# Fitting a minibinder to a Bacteroidales exonuclease

The target is a 3'-5' exonuclease from Bacteroidales, or possibly one domain of it: MNTEYAHTITKEEVEELPMEKFEGRIFVLTNEKEANRAVDYLERYPVLGFDTETRPNFRRGKRNKIALVQLSTEDTCFLFRLNRMGFPASLKKLLGNADVKKVGLSLRDDFGAIRKRTEIEPENFLDLQPYVGQFGIEAASLQKIYAILFQKKISKGQRLSNWEAEILTEPQQRYAALDAWACLHIYKQLNNQTTDELS

The starting design is a 75-residue minibinder: QEKKKKEKELEKLLKILEDIFDDFVELVKEFVEEGKGRPGGKVTPSEVKEFIPQVQNFPVYFVQFMEEIIEVLEQ

This is the structural model for those sequences.
């Protein structure tokens, strides 16, 4: 064990931590031309953070279609608004691009949500859920995993917001970008540790 | 056995309800804390107007949740 991470953390312990903020650039994409330019940019990166958002509905059989896909580099996050433009072909190609790793959490749910809009053949996705276990981390939520690693908390305040709103608010944009970026940040921290252990 | 299975399902639904309330409380807390960080330490009427749409979702979620409980109980 090169760094001794806590195995778990309580909700009360997380609540006392300072808030994390995403300080990078955020681009909200609402049409295919914007999406194509974003994909051209993102394809240059070997690893991206990934997340999705759906407008909540708690009635059985009345789940909404996915509204947002987030893809983030270390300093820039792109928010693809699917309720505005559908699912662009270029985005499908990026998600199927084996040369670009996408890192997310609980990806089975995300793929299921995407498949309600379109068929995809995802390639080179890493789910943090099983990945963090090899470092002794037993926590399941993004908030707890992040708190264990960085001693900062991630807001949940926008989680149940309306992701189909005509205009995403600044808090919604920051929340969505932070979630995708945090996955990348977790991955890079742990991947660095794996390299150090081989030394 | 059937009673125990129903109780377990109701406990899962209760957990979901708690999570919705927790998210609501966190949203309100963050709104209040932003108000305290401004000159004067007060939330303005304009800020309340922008906040209302965010909280208006929660009554809808609670009704949807109650409808889900009813559906589970009627099975």
């Amino acid at each position: 064990m090169n760094t001794e991470y806590a195995h778990t953390i309580t909700k009360e312990e997380v609540e006392e931590l300072p808030m994390e903020k995403f300080e990078g650039r955020i681009f909200v994409l609402t049409n295919e031309k914007e999406a194509n330019r974003a994909v051209d940019y993102l394809e240059r990166y070997p690893v991206l953070g990934f997340d999705t958002e759906t407008r909540p509905n708690f009635r059985r059989g009345k789940r909404n279609k996915i509204a947002l896909v987030q893809l983030s580099t270390e300093d820039t996050c792109f928010l693809f608004r699917l309720n505005r433009m559908g699912f662009p072909a270029s985005l499908k190609k990026l998600l199927g691009n084996a040369d670009v790793k996408k890192v997310g959490l609980s990806l089975r749910d995300d793929f299921g949500a995407i498949r309600k809009r379109t068929e995809i053949e995802p390639e080179n996705f890493l789910d943090l859920q099983p990945y963090v276990g090899q470092f002794g981390i037993e926590a399941a939520s993004l908030q707890k995993i992040y708190a264990i690693l960085f001693q900062k908390k991630i807001s949940k305040g926008q989680r149940l917001s309306n992701w189909e709103a005509e205009i995403l608010t600044e808090p919604q944009q920051r929340y969505a970008a932070l979630d995708a970026w945090a996955c990348l940040h977790i991955y890079k921290q742990l991947n660095n540790q794996t390299t150090d252990e081989l030394s | 056995q059937e009673k125990k299975k129903k109780e377990k399902e109701l406990e899962k639904l209760l957990k979901i309800l708690e999570d919705i309330f927790d998210d609501f409380v966190e949203l309100v807390k963050e709104f209040v804390e932003e108000g305290k960080g401004r000159p004067g330490g007060k939330v303005t009427p304009s800020e309340v107007k922008e906040f209302i749409p965010q909280v208006q979702n929660f009554p809808v979620y609670f009704v949807q949740f109650m409808e889900e409980i009813i559906e589970v109980l009627e099975q």

The site lies mainly on two target loops. One runs from Pro56 to Arg60, with Phe58 beside a pair of arginines. The other runs from Ser155 to Asn162 and includes Lys156, Arg159 and Leu160. Target Lys11, Glu15, Met19 and Thr169 lie nearby. The binder meets this surface with two helices.

Every structure here, and every judgment that binding rises, falls or holds, comes from computation rather than measurement.

## Round 1: aspartate in place of both Glu30 and Tyr61

Binder Glu30, on helix 1, hydrogen-bonds to target Ser155. Binder Tyr61, on helix 2, rests against target Pro56, Phe58 and Leu160 and hydrogen-bonds to the Leu160 backbone. What is the verdict: tighter, looser or the same binding?

Prediction: Far looser, with no reliable bound structure. Trading an aromatic ring for a charge on a hydrophobic patch is a plausible cause, though this round cannot separate the mutations. The starting design stays.

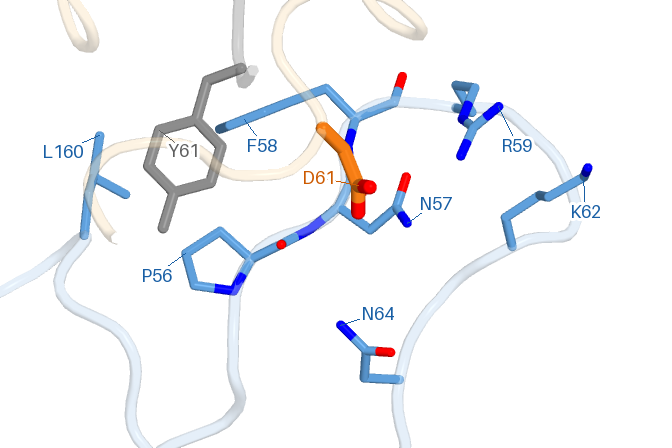
Aspartate in place of binder Tyr61, overlaid on the earlier pose near target Pro56, Phe58 and Leu160, with the old side chain gray, the new one orange and target residues blue. The close-ups each come from a single predicted structure, whose polar contacts are dashed; the text goes by what most predictions agree on, which may be fewer bonds.

## Round 2: glutamate in place of Asp19

Binder Asp19, on helix 1, only grazes target Arg159. Would this mutation be a step backward?

Prediction: No, more like standing still. Glutamate keeps the charge and, despite its extra length, also just brushes Arg159. Asp19 stays.

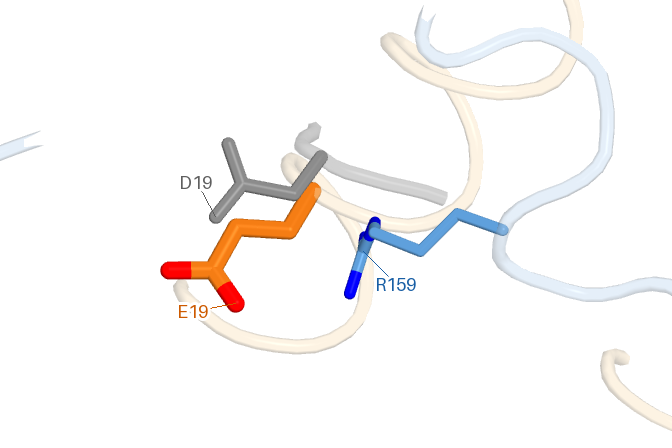
Glutamate in place of binder Asp19, with target Arg159.

## Round 3: aspartate in place of Glu26, leucine in place of Asn57

Binder Glu26, on helix 1, has no lasting target contact. Binder Asn57, on helix 2, skims target Leu160, Ser161 and Asn162. Would this variant be preferred over the best design so far?

Prediction: Yes, it binds better. Asp26 lies against target Lys156, although close to the like-charged Glu15, and Leu57 settles on target Ser161 and Asn162. Binder Glu68 and Glu71 also gain salt bridges to the target's arginine pair. Closer packing at either position may explain the gain, and both mutations carry forward.

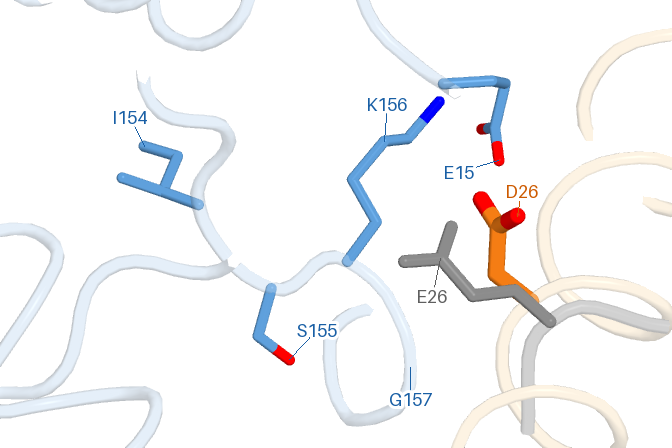
Aspartate in place of binder Glu26, with target Glu15 and Lys156.

## Round 4: asparagine in place of Asp26, arginine in place of Leu57

Binder Asp26 touches target Lys156 near Glu15, and binder Leu57 covers target Ser161 and Asn162. Does this variant at least match the best design so far?

Prediction: No, it falls far short. Asn26 hardly reaches Lys156, and Arg57 keeps contact with Ser161 alone. Removing an acid and adding a base probably suits this positively charged site poorly, but either mutation could dominate. Neither is kept.

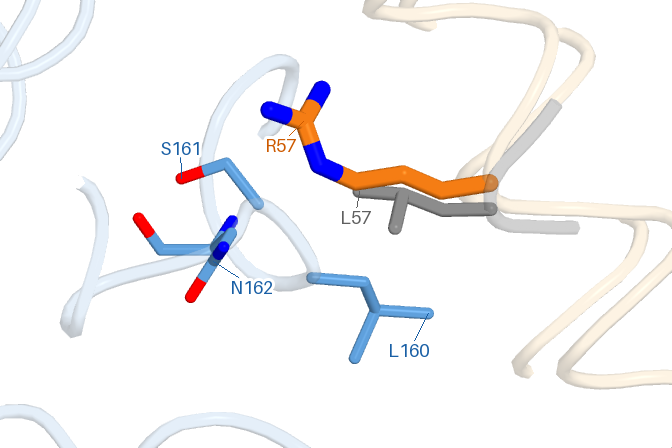
Arginine in place of binder Leu57, with target Leu160, Ser161 and Asn162.

## Round 5: valine in place of Phe65

Binder Phe65, on helix 2, makes only glancing contact with target Phe58. Is binding with valine tighter, looser or the same?

Prediction: Tighter. Val65 nestles against target Phe58, and binder Asp26 gains a salt bridge to target Lys156. Shedding a bulky ring may let the binder seat more comfortably. Val65 carries forward.

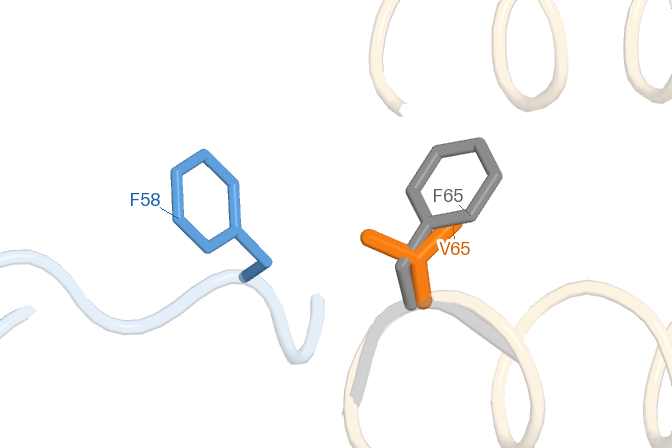
Valine in place of binder Phe65, with target Phe58.

## Round 6: glutamate in place of Gln64, leucine in place of Glu68

On helix 2, binder Gln64 lies along target Asn57 to Arg59 and hydrogen-bonds to the target's Phe58 backbone. Binder Glu68 forms salt bridges with target Arg59 and Arg60 and bonds to the Arg60 backbone. Would these mutations set the binder back?

Prediction: No, it holds level. Glu64 retains the backbone bond and pairs with Arg59, while Leu68 merely leans on Arg60. One new charge may offset the one removed. Neither mutation is kept.

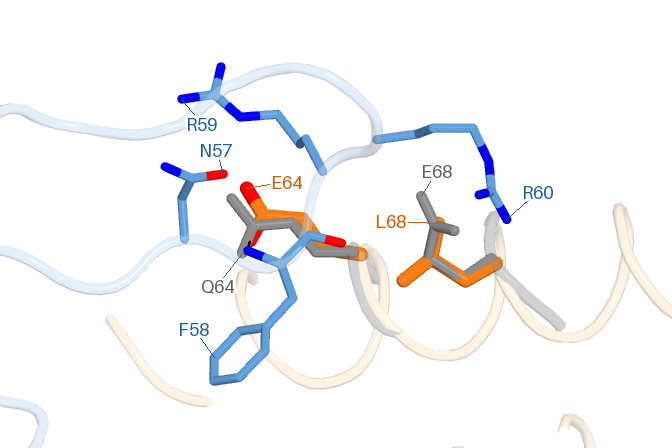
Glutamate in place of binder Gln64 and leucine in place of Glu68, with target Asn57 to Arg60.

## Round 7: arginine in place of Lys29

Binder Lys29, on helix 1, forms a salt bridge with target Glu15. Would arginine be preferred for engaging the target?

Prediction: No, neither binds better. Arg29 makes the same bridge, so either positive side chain appears to serve. Lys29 stays.

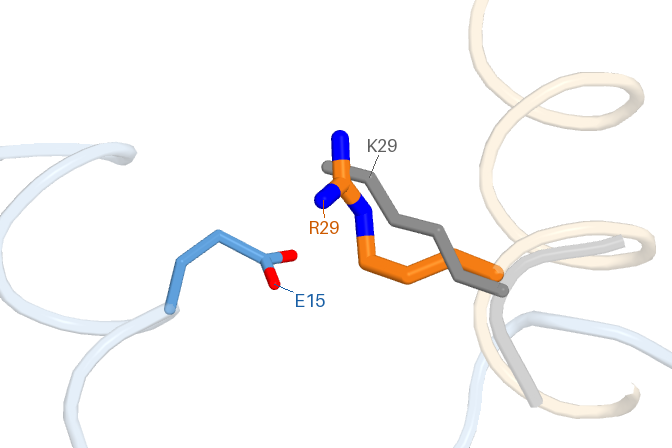
Arginine in place of binder Lys29, with target Glu15.

## Round 8: proline in place of Glu9

Binder Glu9, early in helix 1, pairs with target Arg60. A binder must be at least as good as the best design so far; does this one clear that bar?

Prediction: Yes, it roughly matches it. Pro9 has no persistent target contact, suggesting that this outlying salt bridge adds little. Proline often disrupts helices, yet no cost is apparent here. Glu9 stays.

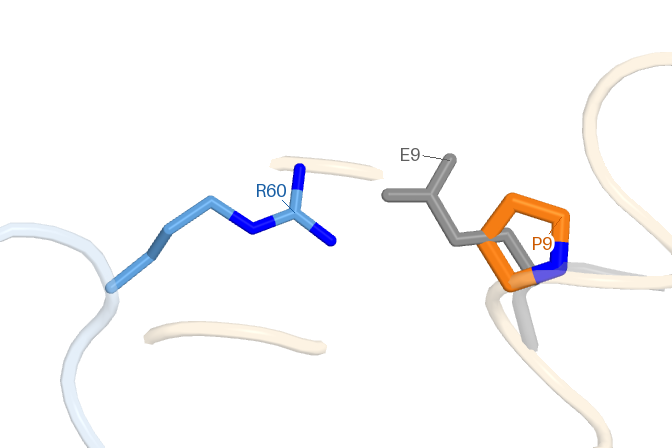
Proline in place of binder Glu9, with target Arg60.

## Round 9: alanine in place of Val65

Binder Val65 sits against target Phe58. What is the verdict on alanine: tighter, looser or the same?

Prediction: About the same, although Ala65 scarcely touches Phe58. The gain in round 5 therefore probably owes more to removing phenylalanine than to valine's own packing. Val65 stays.

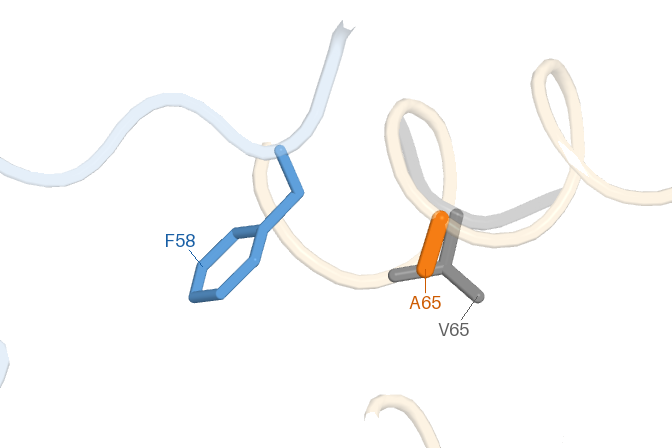
Alanine in place of binder Val65, with target Phe58.

## Round 10: valine in place of Asp23, aspartate in place of Glu50

Binder Asp23, on helix 1, forms salt bridges with target Lys156 and Arg159 and touches Leu160. Binder Glu50, on helix 2, rests on target Thr169. Would this pair be a step backward?

Prediction: No, a step forward. Val23 fits against target Gly157 and Leu160, binder Asp19 takes over the pairing with Arg159, and Asp50 still meets Thr169. A nonpolar side chain may suit the spot beside Leu160 better than a charge, though neither mutation is tested alone. Both carry forward.

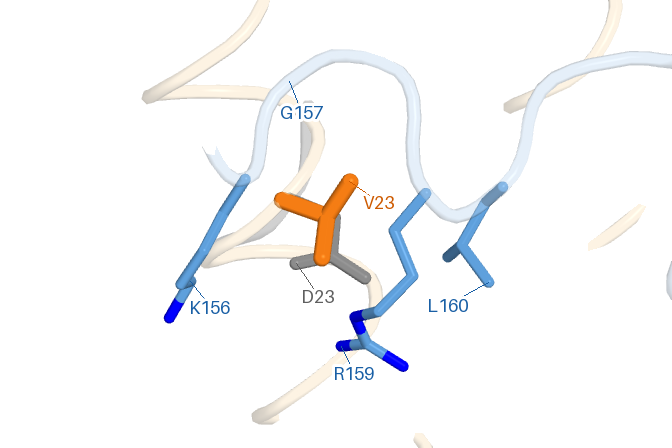
Valine in place of binder Asp23, with target Lys156, Gly157, Arg159 and Leu160.

## Round 11: glutamine in place of Asp19, tyrosine in place of Leu27

Binder Asp19 now pairs with target Arg159, and binder Leu27, on helix 1, lies over target Gly157. Would this variant be favored over the best design so far?

Prediction: No, the best design so far binds better and stays. Neutral Gln19 loses the salt bridge. Tyr27 reaches target Gly157 and Gln158, but binder Glu30 loses its hydrogen bonds to the target's Lys156 and Gly157 backbone. The missing charge, crowding by the ring, or both may be responsible.

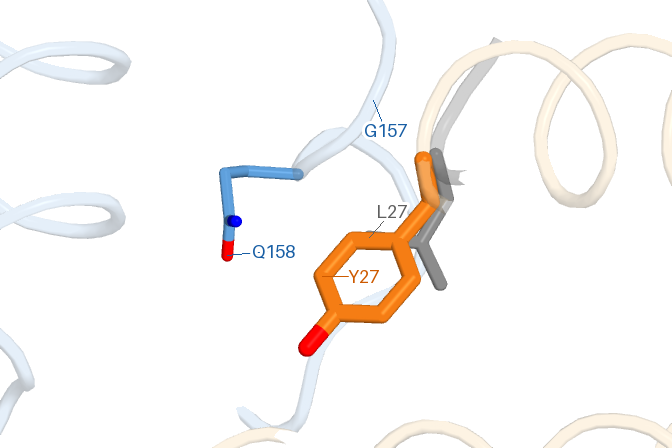
Tyrosine in place of binder Leu27, with target Gly157 and Gln158.

## Round 12: tyrosine in place of Leu57

Binder Leu57 now rests on target Ser161. Does the tyrosine variant bind at least as well?

Prediction: No, it falls short. Tyr57 moves onto target Asn162 and hydrogen-bonds to it, while binder Glu30 loses its bonds to the target backbone. The larger side chain may shift how the binder meets this whole loop. Leu57 stays.

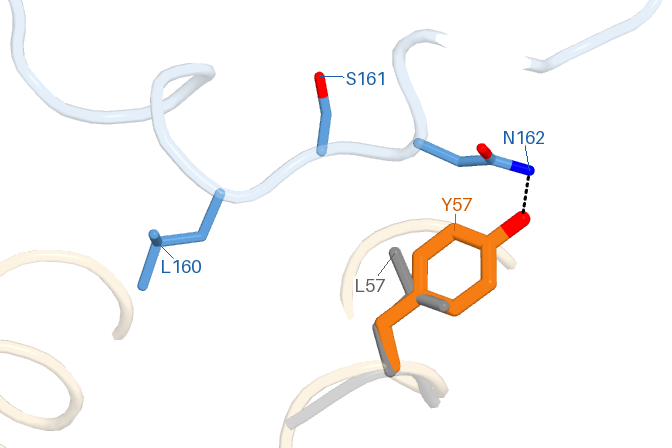
Tyrosine in place of binder Leu57, with target Leu160, Ser161 and Asn162.

## Round 13: lysine in place of Glu30

Binder Glu30 touches target Met19 and hydrogen-bonds to Ser155 and the backbone of Lys156 and Gly157. Does lysine make binding tighter, looser or no different?

Prediction: Looser. Lys30 only brushes Ser155, and the salt bridges from binder Asp26 and Lys29 disappear, although Asp26 gains hydrogen bonds to the loop. Lysine cannot accept hydrogen bonds as a carboxylate does, which likely explains the loss. Glu30 stays.

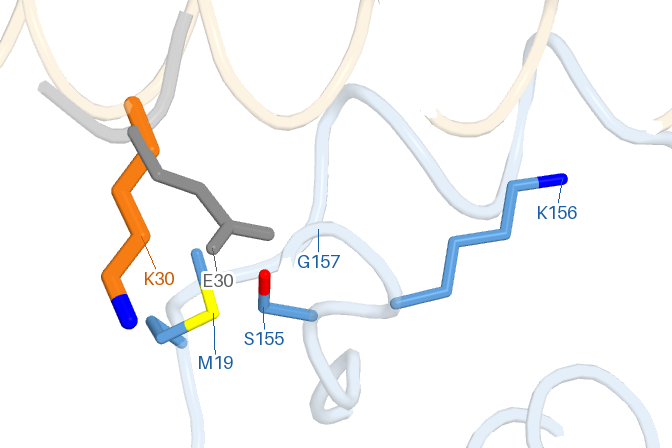
Lysine in place of binder Glu30, with target Met19 and Ser155 to Gly157.

## Round 14: aspartate in place of Glu30, tyrosine in place of Glu71

Binder Glu30 grips target Ser155 to Gly157, while binder Glu71, on helix 2, now has no stable target contact. Would these mutations cost the binder ground?

Prediction: No, it stands about still. Asp30 keeps the Ser155 hydrogen bond, binder Asp26 bonds to the target's Lys156 backbone, and Tyr71 lies against target Arg60. A shorter acid seems tolerable, unless Tyr71 masks a cost, which points toward Tyr61 as the main loss in round 1. Neither mutation is kept.

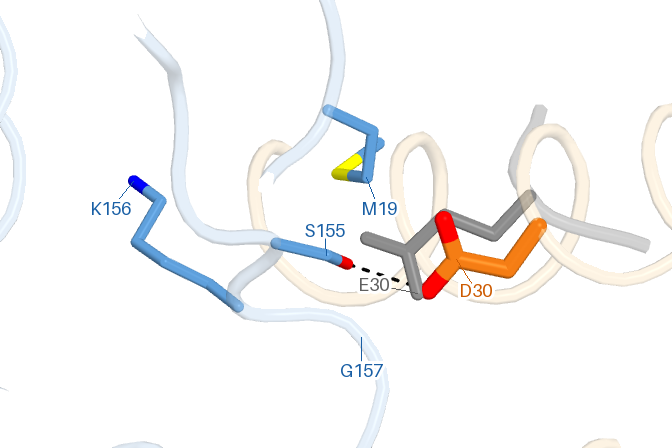
Aspartate in place of binder Glu30, with target Met19 and Ser155 to Gly157.

## Round 15: aspartate in place of Glu9, phenylalanine in place of Gln54

Binder Glu9 pairs with target Arg60, and binder Gln54, on helix 2, hydrogen-bonds to target Gln158. Would this variant be the preferred one?

Prediction: No, the best design so far binds better and stays. Asp9 loses its salt bridge. Phe54 spreads over target Gly157, Gln158, Leu160 and Ser161, but the Gln158 hydrogen bond goes, along with binder Glu30's backbone bonds and binder Leu57's contact with Ser161. Since proline is tolerated at binder position 9, the ring is the likelier cause.

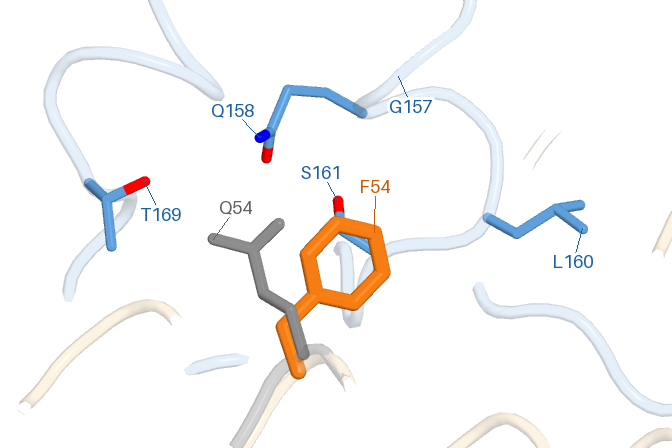
Phenylalanine in place of binder Gln54, with target Gly157, Gln158, Leu160 and Ser161.

## Round 16: tyrosine in place of Glu30, isoleucine in place of Leu57

Binder Glu30 hydrogen-bonds along target Ser155 to Gly157, and binder Leu57 touches target Ser161. Does this variant meet the standard of the best design so far?

Prediction: No, it binds less well. Ile57 still touches Ser161, but Tyr30 contacts only target Met19. Losing the acid's hydrogen bonds is the likelier explanation, as with lysine, though isoleucine may contribute. Neither mutation is kept.

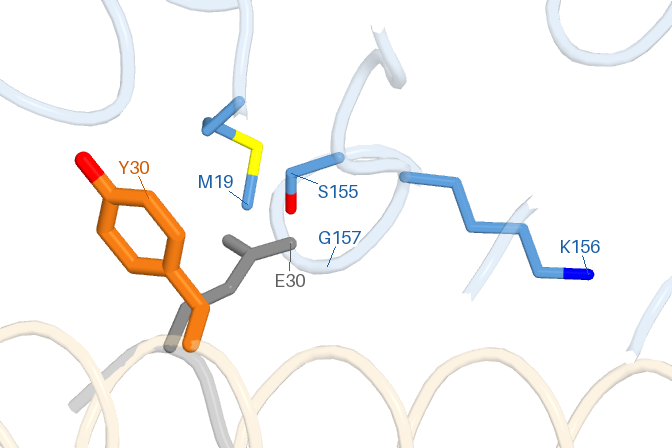
Tyrosine in place of binder Glu30, with target Met19 and Ser155 to Gly157.

## The resulting design

The best design overall comes from round 10 and carries Val23, Asp26, Asp50, Leu57 and Val65. It is predicted to bind far better than the start, with a confidently modelled interface.

Its sequence is: QEKKKKEKELEKLLKILEDIFDVFVDLVKEFVEEGKGRPGGKVTPSEVKDFIPQVQLFPVYFVQVMEEIIEVLEQ

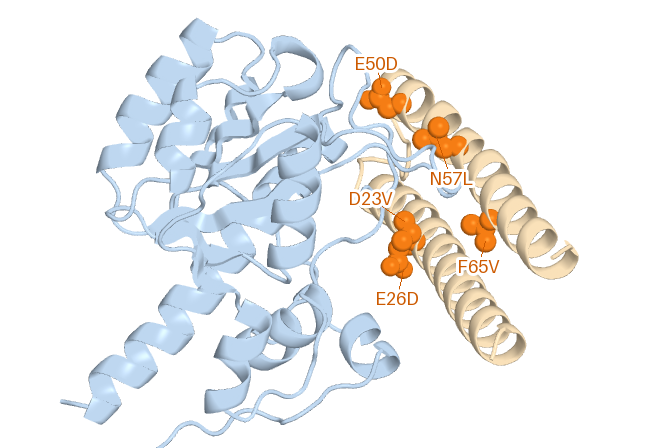
The final complex, with the target pale blue, the binder pale orange and side chains that differ from the start as orange spheres.

## What this target wants

The predictions favor a hydrophobic core over target Phe58 and Leu160. Binder Tyr61 spans both, supported by Ile16, Ile20 and the binder's own Phe58, none of which is varied here, and by Val23. Binder position 65 does best with a small side chain, and position 57 appears suited to leucine.

Around that core, they favor an acid at binder position 30 for target Ser155 to Gly157, and glutamine at 54 for target Gln158. Acids at binder 19 and 26 complement target Arg159 and Lys156, with others on helix 2 facing Arg59 and Arg60, though the evidence for these comes from paired mutations. Binder position 9 tolerates losing its salt bridge, and 29 accepts lysine or arginine.

The predictions count against lysine at binder 30 and tyrosine at 57. Less certainly, they disfavor aspartate at 61, arginine at 57 and aromatic rings at 27, 30 and 54. Along the target's Ser155 to Asn162 loop, extra bulk repeatedly comes at the expense of hydrogen bonds, and modelled binding weakens.